# Designing a nanobody against WalR

The target is WalR, a bacterial transcriptional regulatory protein; the sequence used here may cover just one domain.

Target sequence: MTKKEIALLKLLIERRNEVVSREQILETVWGYDIYPSTRTVDNFILAFRKYFEVDPKIPQYFFSVRGVGYKFVCK

Starting nanobody: EVQLVESGGGTVQPGGSLRLSCEVSGTISGISQVGWDRQAPGKQRELVATIAYNGNTYYADSVKGRFAISRDKDKNTVYLEMNNLKPEDTAVYYCDVQKESDDEPGSVVSWGQGTQVTVSS

Structure prediction before any mutation:
């Protein structure tokens, strides 16, 4: 995993069971003046699903909330 | 191809309740979530609630505590129970389905025709 992937994973785990917006992810992981597209965030979530989900197409942990952001769900 | 049939809309007084139904049929393999969106006159469509295959749910802040989404696995039917309805809940409510892919997380692949909900005194 890259440094940015680890930072995003840490953010989602710290805010587990809460929806974190794509904009908040960009600001927290990349900071104030550099804006990769929201597609970069989406690609990180796809990678996390490949790493950690049993079936990435039926995620149990890394949920998308369309138009808002992402949530890591744990019991 | 996925087909969606909404029902259960109508006109109610403020504080009233309605239950919307969405029957999902056709090529249902690969559906990750089913949800409800709404669109009021002159407004953009907004996400109201979703339910994932494993039962995980999401609600917009404007409806938390008042709306409940559920699924009948035997009939491929998703319900939206709407309680304590307010005039601002007046909208056309659309059922939708999402699929996940290797290229995009969470894409809506089909929408219903919509059912009207009107809350007026």
């Amino acid at each position: 995993m890259t440094k940015k992937e680890i930072a995003l994973l840490k953010l989602l785990i710290e805010r587990r069971n809460e929806v974190v917006s794509r904009e908040q992810i960009l600001e927290t992981v990349w900071g104030y003046d550099i804006y990769p597209s929201t597609r970069t965030v989406d690609n990180f979530i796809l990678a996390f699903r490949k790493y950690f989900e049993v079936d990435p197409k039926i995620p149990q942990y890394f949920f998308s909330v369309r138009g808002v952001g992402y949530k890591f769900v744990c019991k | 191809e996925v087909q969606l049939v909404e029902s259960g809309g109508g006109t109610v007084q403020p504080g009233g309740s309605l239950r919307l139904s969405c029957e999902v049929s056709g090529t249902i393999s690969g559906i990750s979530q089913v949800g409800w969106d709404r669109q009021a006159p002159g407004k953009q469509r907004e996400l109201v609630a979703t339910i994932a295959y494993n039962g995980n749910t999401y609600y917009a802040d404007s409806v938390k505590g008042r709306f409940a989404i559920s699924r009948d696995k035997d009939k491929n039917t998703v319900y939206l129970e709407m309680n304590n309805l307010k005039p601002e809940d007046t909208a056309v409510y659309y059922c939708d389905v999402q699929k996940e892919s290797d290229d995009e997380p969470g894409s809506v692949v089909s929408w219903g025709q919509g059912t009207q909900v009107t809350v007026s005194s």

The site spans strands, loops and a helical surface of WalR. The strands present Phe63, Ser64, Val65 and Lys71, the loops add Lys57, Ile58, Pro59 and Arg66, and the helical surface carries Asp42, Leu46 and Arg49. Numbering runs sequentially along each chain and follows no antibody scheme.

All structures and binding outcomes here are predicted by a model, not measured in an experiment. Each trial makes substitutions in the template, the best binder so far.

## 1. Gln33 to Leu and Asp103 to Val

If the binder carried Gln33 to Leu and Asp103 to Val, would its predicted binding get stronger?

Result: No, it is predicted to weaken, and the starting design remains the template. Gln33, in CDR1, hydrogen-bonds to the backbone of target Ser64, while Asp103, in CDR3, only grazes target Arg39 and Leu46. The variant cannot be placed reliably. Leucine's side chain cannot form that hydrogen bond, which may contribute to the decline.

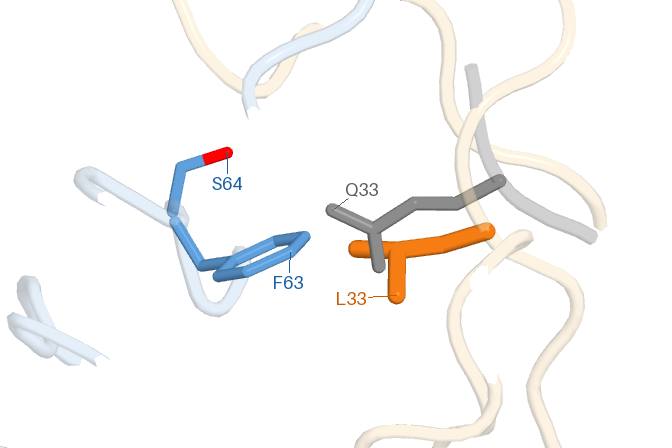
Gln33 to Leu is shown beside target Phe63 and Ser64, with the old side chain gray, the new one orange and the target's residues blue. Only one of the repeated predictions is pictured each time, with dashes for its possible hydrogen bonds; some don't hold up in repeat predictions, and the text doesn't count them.

## 2. Glu100 to Arg and Asp103 to Phe

Does Glu100 to Arg with Asp103 to Phe help or harm modelled binding?

Result: It harms modelled binding greatly, and neither substitution is kept. In the template, CDR3's Glu100 forms a salt bridge with target Arg49 and rests against Lys57 and Pro59, whereas binder position 103 is peripheral. The variant's placement is uncertain, but an arginine facing positively charged residues would plausibly be repelled.

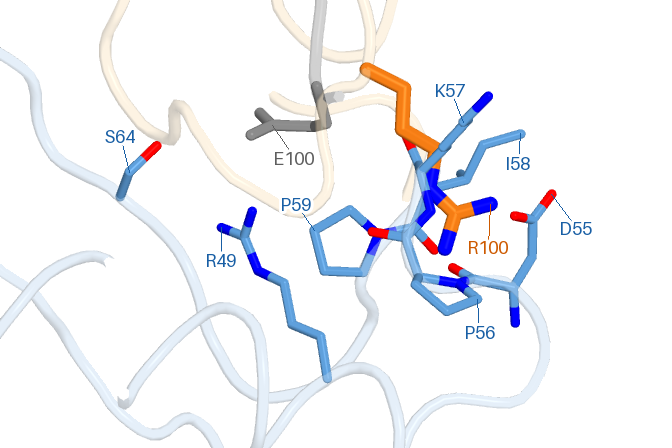
Glu100 to Arg is shown near target Arg49, Lys57 and Pro59, with the variant laid onto the earlier design's pose.

## 3. Asp103 to Ala

Does Asp103 to Ala improve predicted recognition of WalR?

Result: No, predicted recognition is about the same, so the template stands. Aspartate skims target Arg39 and Leu46, and alanine skims only Leu46. Binder Glu100 gains packing against target Arg49. The acidic side chain at 103 seems dispensable.

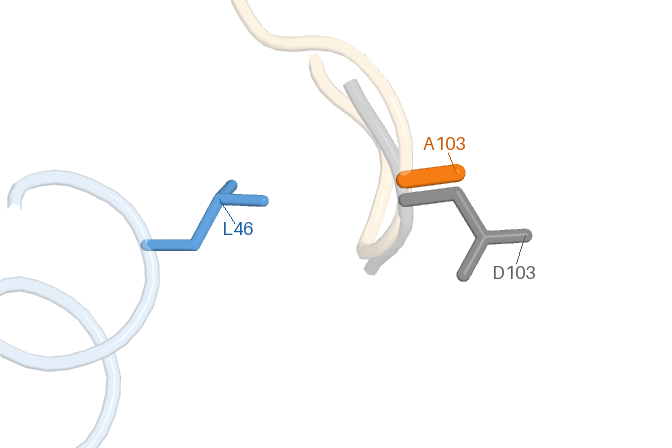
Asp103 to Ala is shown beside target Leu46.

## 4. Ser32 to Tyr

Is computed binding enhanced by Ser32 to Tyr?

Result: No, computed binding is diminished, and serine stays. This small CDR1 residue lightly touches target Lys57. With tyrosine, no dependable binding arrangement emerges, perhaps because the ring needs more room than this position offers.

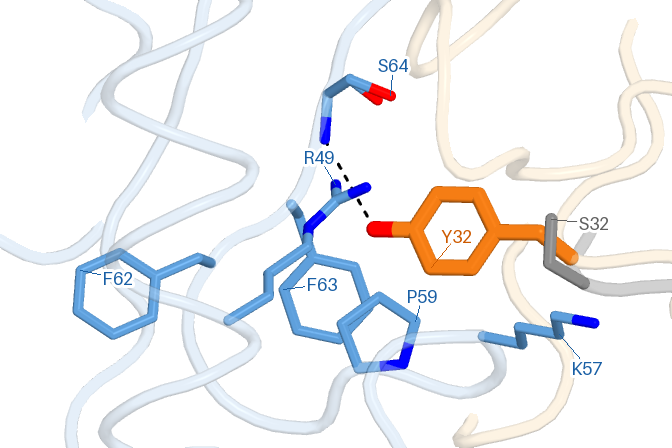
Ser32 to Tyr is shown with target Arg49, Lys57, Pro59 and Phe63.

## 5. Asn54 to Tyr and Asp103 to Glu

What are Asn54 to Tyr and Asp103 to Glu likely to do to binding?

Result: They are predicted to enhance it, and both enter the template. In CDR2, Asn54 hardly reaches target Gln60 and Phe63, but tyrosine lies against target Ile58, Pro59 and Gln60, a partly nonpolar loop that could suit a broad ring. Glu103 makes a backbone hydrogen bond to target Arg39.

Elsewhere, binder Asn56 gains packing on target Val73, while binder Glu104 comes close to the like-charged target Asp42. The ring's packing is a plausible source of the gain, though neither substitution is tested alone.

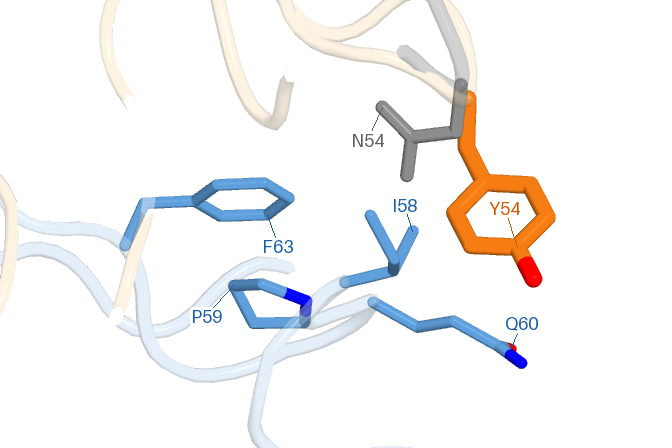
Asn54 to Tyr is shown with target Ile58, Pro59, Gln60 and Phe63.

## 6. Gly30 to Ala and Ser32 to Ile

If the binder carried Gly30 to Ala and Ser32 to Ile, would its modelled binding strengthen?

Result: No, modelled binding weakens sharply, and both are dropped. The original CDR1 residues brush the target loop around Lys57 and Ile58, and the variant finds no convincing placement. Together with trial 4, this suggests that position 32 tolerates bulk poorly, although Ala30 may share the blame.

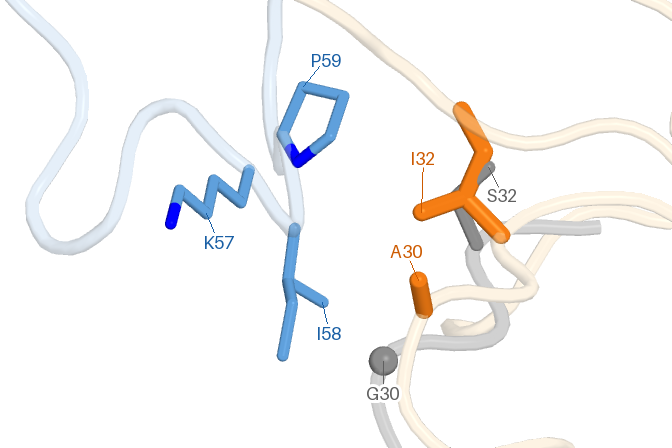
Ser32 to Ile and Gly30 to Ala are shown beside target Lys57, Ile58 and Pro59.

## 7. Gln98 to Asp and Glu103 to Val

Does Gln98 to Asp with Glu103 to Val help or harm predicted binding?

Result: It harms predicted binding, so the template is unchanged. CDR3's Gln98 hydrogen-bonds to target Ser64 and Arg66, and aspartate trades these bonds for a salt bridge with Arg66. Val103 preserves the backbone bond to target Arg39, but binder Leu47 loses its packing on Arg66. Binder Asp37 and Asp96 already pair with that arginine, so another acid may add too little to repay the losses.

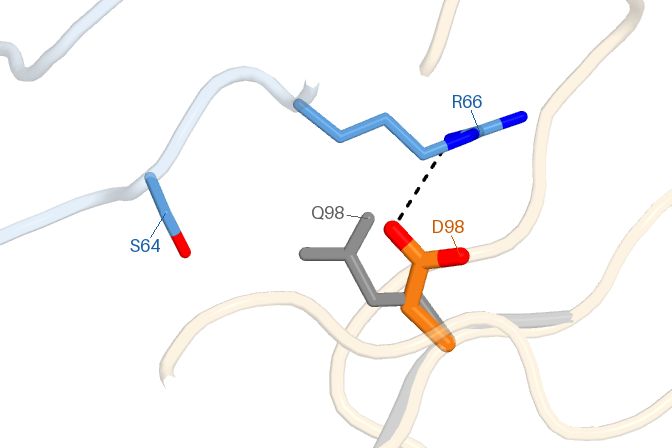
Gln98 to Asp is shown with target Ser64 and Arg66.

## 8. Gln33 to Tyr

Does Gln33 to Tyr confer better modelled recognition of the target?

Result: Yes, modelled recognition improves, and Tyr33 joins the template. Like glutamine, tyrosine hydrogen-bonds to the backbone of target Ser64, but it also presses against Phe63 and Ser64. Adding a ring while keeping the bond probably explains the benefit.

Neighbouring contacts shift too. Binder Ser32 gains a hydrogen bond to the backbone of target Lys57, and binder Glu100 gains one to target Ser64. Binder Gln98 loses its Ser64 bond but packs against target Arg66. Binder Asn56 leaves target Val73, and the close approach of binder Glu104 to target Asp42 disappears.

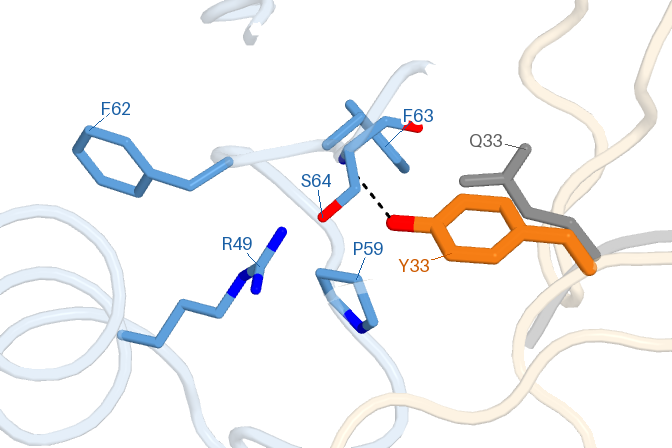
Gln33 to Tyr is shown with target Arg49, Pro59, Phe62, Phe63 and Ser64.

## 9. Tyr33 to Leu and Tyr53 to Glu

Is predicted binding enhanced by Tyr33 to Leu with Tyr53 to Glu?

Result: No, predicted binding is greatly diminished, and both tyrosines stay. Tyr33 engages target Phe63 and Ser64, while CDR2's Tyr53 leans on target Ile58. The variant has no trustworthy placement. Leucine lacks a hydrogen-bonding side chain and glutamate is a poor partner for isoleucine, so either could be responsible.

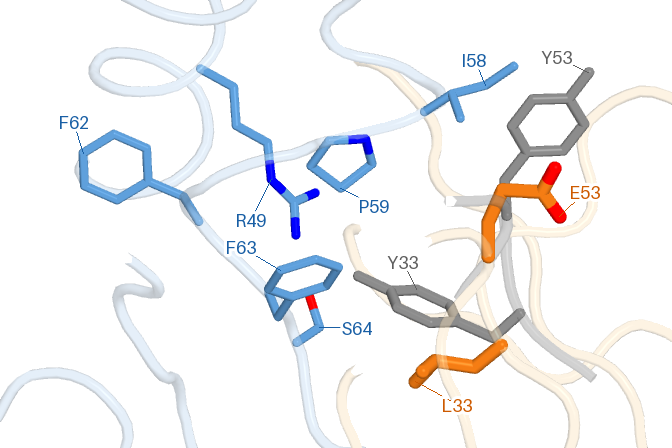
Tyr33 to Leu and Tyr53 to Glu are shown with target Ile58, Phe63 and Ser64.

## 10. Asn56 to Trp and Tyr58 to Phe

What are Asn56 to Trp and Tyr58 to Phe likely to do to binding?

Result: They are predicted to diminish it severely, and neither is kept. CDR2's Asn56 contacts target Phe63 and hydrogen-bonds to Lys71. Tryptophan spreads over target Phe63, Val73 and Lys75 but loses that bond. Binder Phe58 retains tyrosine's packing on target Val19 and Val65, and binder Tyr54 gains contact with target Pro59. The added packing may not repay the lost bond, though removing the hydroxyl at 58 could also matter.

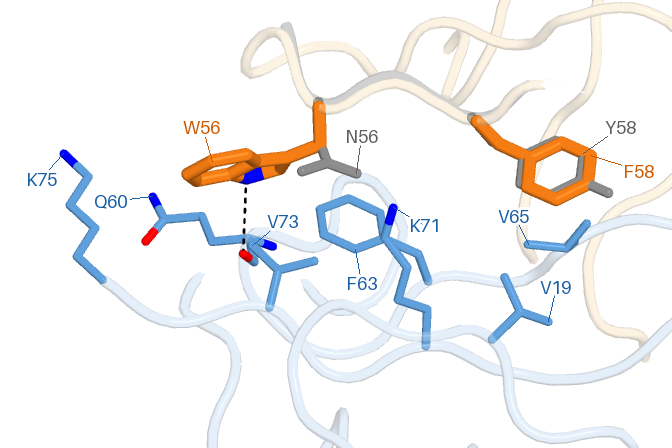
Asn56 to Trp and Tyr58 to Phe are shown with target Val19, Phe63, Val65, Lys71, Val73 and Lys75.

## 11. Gly30 to Tyr and Asn56 to Glu

If the binder carried Gly30 to Tyr and Asn56 to Glu, would its computed binding get stronger?

Result: Yes, computed binding strengthens, and this variant becomes the template. Gly30 only grazes target Ile58, whereas tyrosine rests against Lys57. Glu56 replaces the hydrogen bond to target Lys71 with a salt bridge and packs against Phe63, Lys71 and Val73. Its length and negative charge appear to suit this patch, but either substitution could drive the gain.

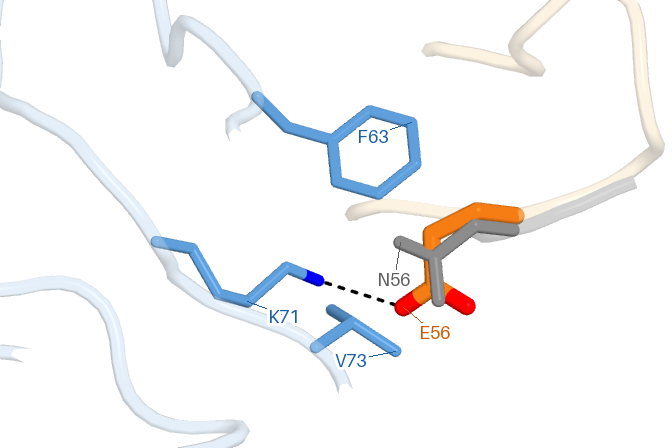
Asn56 to Glu is shown with target Phe63, Lys71 and Val73.

## 12. Tyr30 to Gly and Tyr33 to Gln

Does Tyr30 to Gly with Tyr33 to Gln help or harm modelled binding?

Result: It harms modelled binding badly, so the template holds. Glycine gives up the packing on target Lys57. Glutamine keeps the bond to the backbone of target Ser64 but loses the ring's packing on Phe63 and Ser64. The hydrogen bonds that binder Ser32 and Glu100 gain in trial 8 also vanish, although binder Pro105 picks up target Leu46. That earlier trial supports a role for Tyr33; the share of Tyr30 is unresolved.

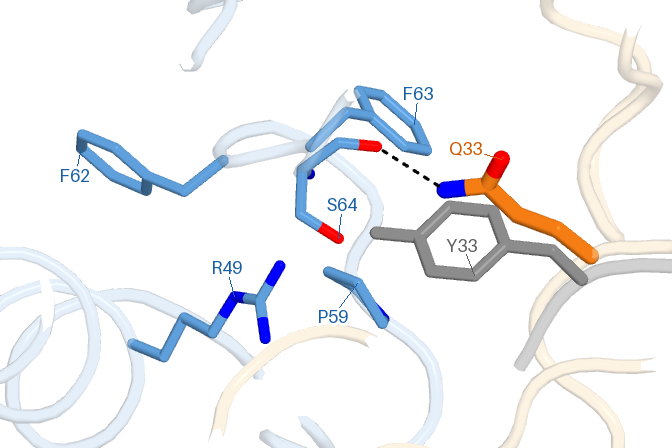
Tyr33 to Gln is shown with target Arg49, Pro59, Phe62, Phe63 and Ser64.

## 13. Gly106 to Ser

Does Gly106 to Ser improve predicted recognition of WalR?

Result: No, predicted recognition is essentially unaffected, and glycine stays. This CDR3 position exchanges a glancing contact with target Asp42 for one with Ser64. Binder Glu104 gains a salt bridge with target Arg39, without evident benefit.

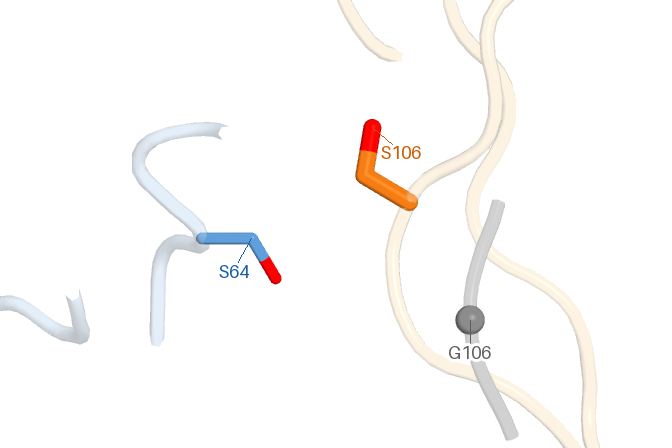
Gly106 to Ser is shown near target Ser64, with the old binder laid onto the new pose.

## 14. Tyr30 to Phe and Ala52 to Arg

Is computed binding enhanced by Tyr30 to Phe with Ala52 to Arg?

Result: No, computed binding falls steeply, and both are discarded. In the template, Tyr30 meets target Lys57 and CDR2's Ala52 sits against target Phe63. The variant cannot be positioned with confidence. Phenylalanine removes only a hydroxyl, so crowding from the long, charged arginine seems the likelier cause.

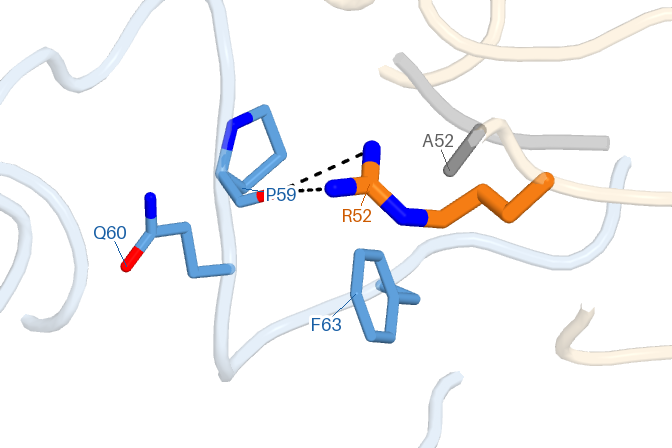
Ala52 to Arg is shown with target Pro59, Gln60 and Phe63.

## 15. Glu56 to Phe and Pro105 to Met

What are Glu56 to Phe and Pro105 to Met likely to do to binding?

Result: They are predicted to diminish it greatly, and the template stands. Phe56 still covers target Phe63, Lys71 and Val73 but forfeits the salt bridge. In CDR3, Pro105 contacts target Asp42 and Asn43, whereas methionine reaches Asp42, Ile45, Leu46 and Tyr70. Binder Asp102 also approaches the like-charged target Asp55. The lost bridge, this repulsion and the loss of proline's rigidity could each contribute.

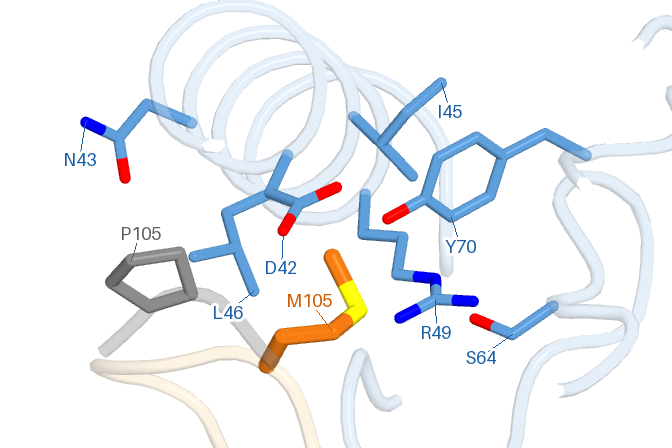
Pro105 to Met is shown with target Asp42, Asn43, Ile45, Leu46 and Tyr70.

## 16. Glu103 to Arg

If the binder carried Glu103 to Arg, would its predicted binding strengthen?

Result: No, predicted binding stays about the same, and glutamate is retained. In this template Glu103 merely brushes target Leu46, as does arginine. Tolerance of a charge reversal suggests, like trial 3, that this side chain contributes little.

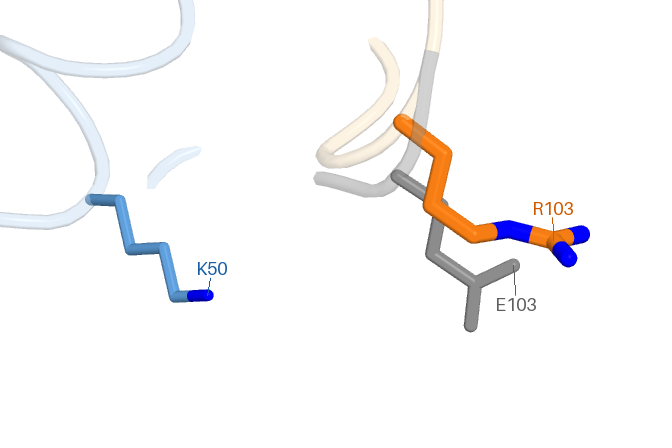
Glu103 to Arg is shown with target Lys50.

## 17. Glu56 to Met and Ser101 to Tyr

Does Glu56 to Met with Ser101 to Tyr help or harm modelled binding?

Result: It harms modelled binding, and neither is adopted. Methionine keeps packing against target Phe63 and Lys71 but loses Val73 and the salt bridge. CDR3's Ser101 skims target Leu46 and Lys57, and tyrosine skims only Leu46. As in trials 10 and 15, losing the polar link to Lys71 is a plausible cause, though each includes a second substitution.

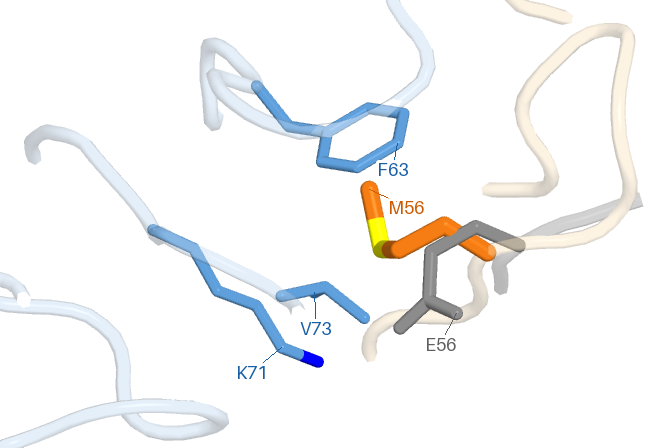
Glu56 to Met is shown with target Phe63, Lys71 and Val73.

## What WalR wants from a binder

The best design comes from trial 11 and carries Gly30 to Tyr, Gln33 to Tyr, Asn54 to Tyr, Asn56 to Glu and Asp103 to Glu. Its predicted binding is far better than the starting design's, and its interface is modelled with moderate confidence.

Final nanobody: EVQLVESGGGTVQPGGSLRLSCEVSGTISYISYVGWDRQAPGKQRELVATIAYYGETYYADSVKGRFAISRDKDKNTVYLEMNNLKPEDTAVYYCDVQKESDEEPGSVVSWGQGTQVTVSS

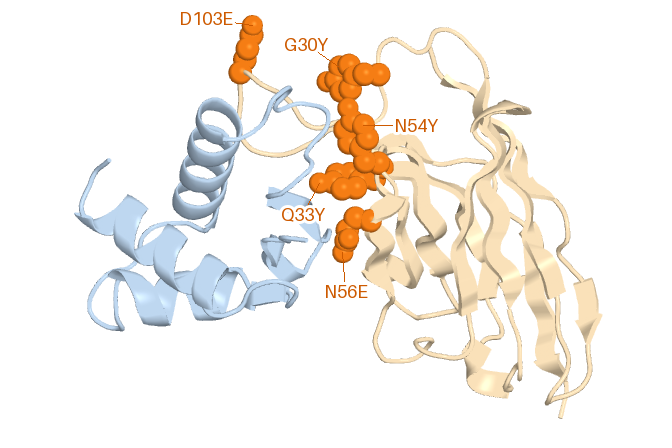
The whole final complex is shown with the target pale blue, the binder pale orange and the side chains that differ from the start as orange spheres.

The predictions favor packing that preserves polar contacts. The clearest case is binder Tyr33, whose ring meets target Phe63 while the hydrogen bond to Ser64 is kept. Paired substitutions also point to glutamate at binder position 56, facing target Lys71, and to tyrosines at 30 and 54, which join Tyr53 along the target loop from Lys57 to Gln60. Acidic side chains meet the target's arginines: binder Asp37 and Asp96 pair with Arg66, and binder Glu100 with Arg49.

The predictions also favor keeping binder positions 32 and 52 small and retaining Gln98 and Pro105, while 103 tolerates varied side chains and 106 accepts serine. They argue against leucine at 33, an acid at 53, a positive charge at 100 and hydrophobic residues at 56. Apart from the caution against bulk at 32, these warnings rest on paired substitutions and are correspondingly less certain.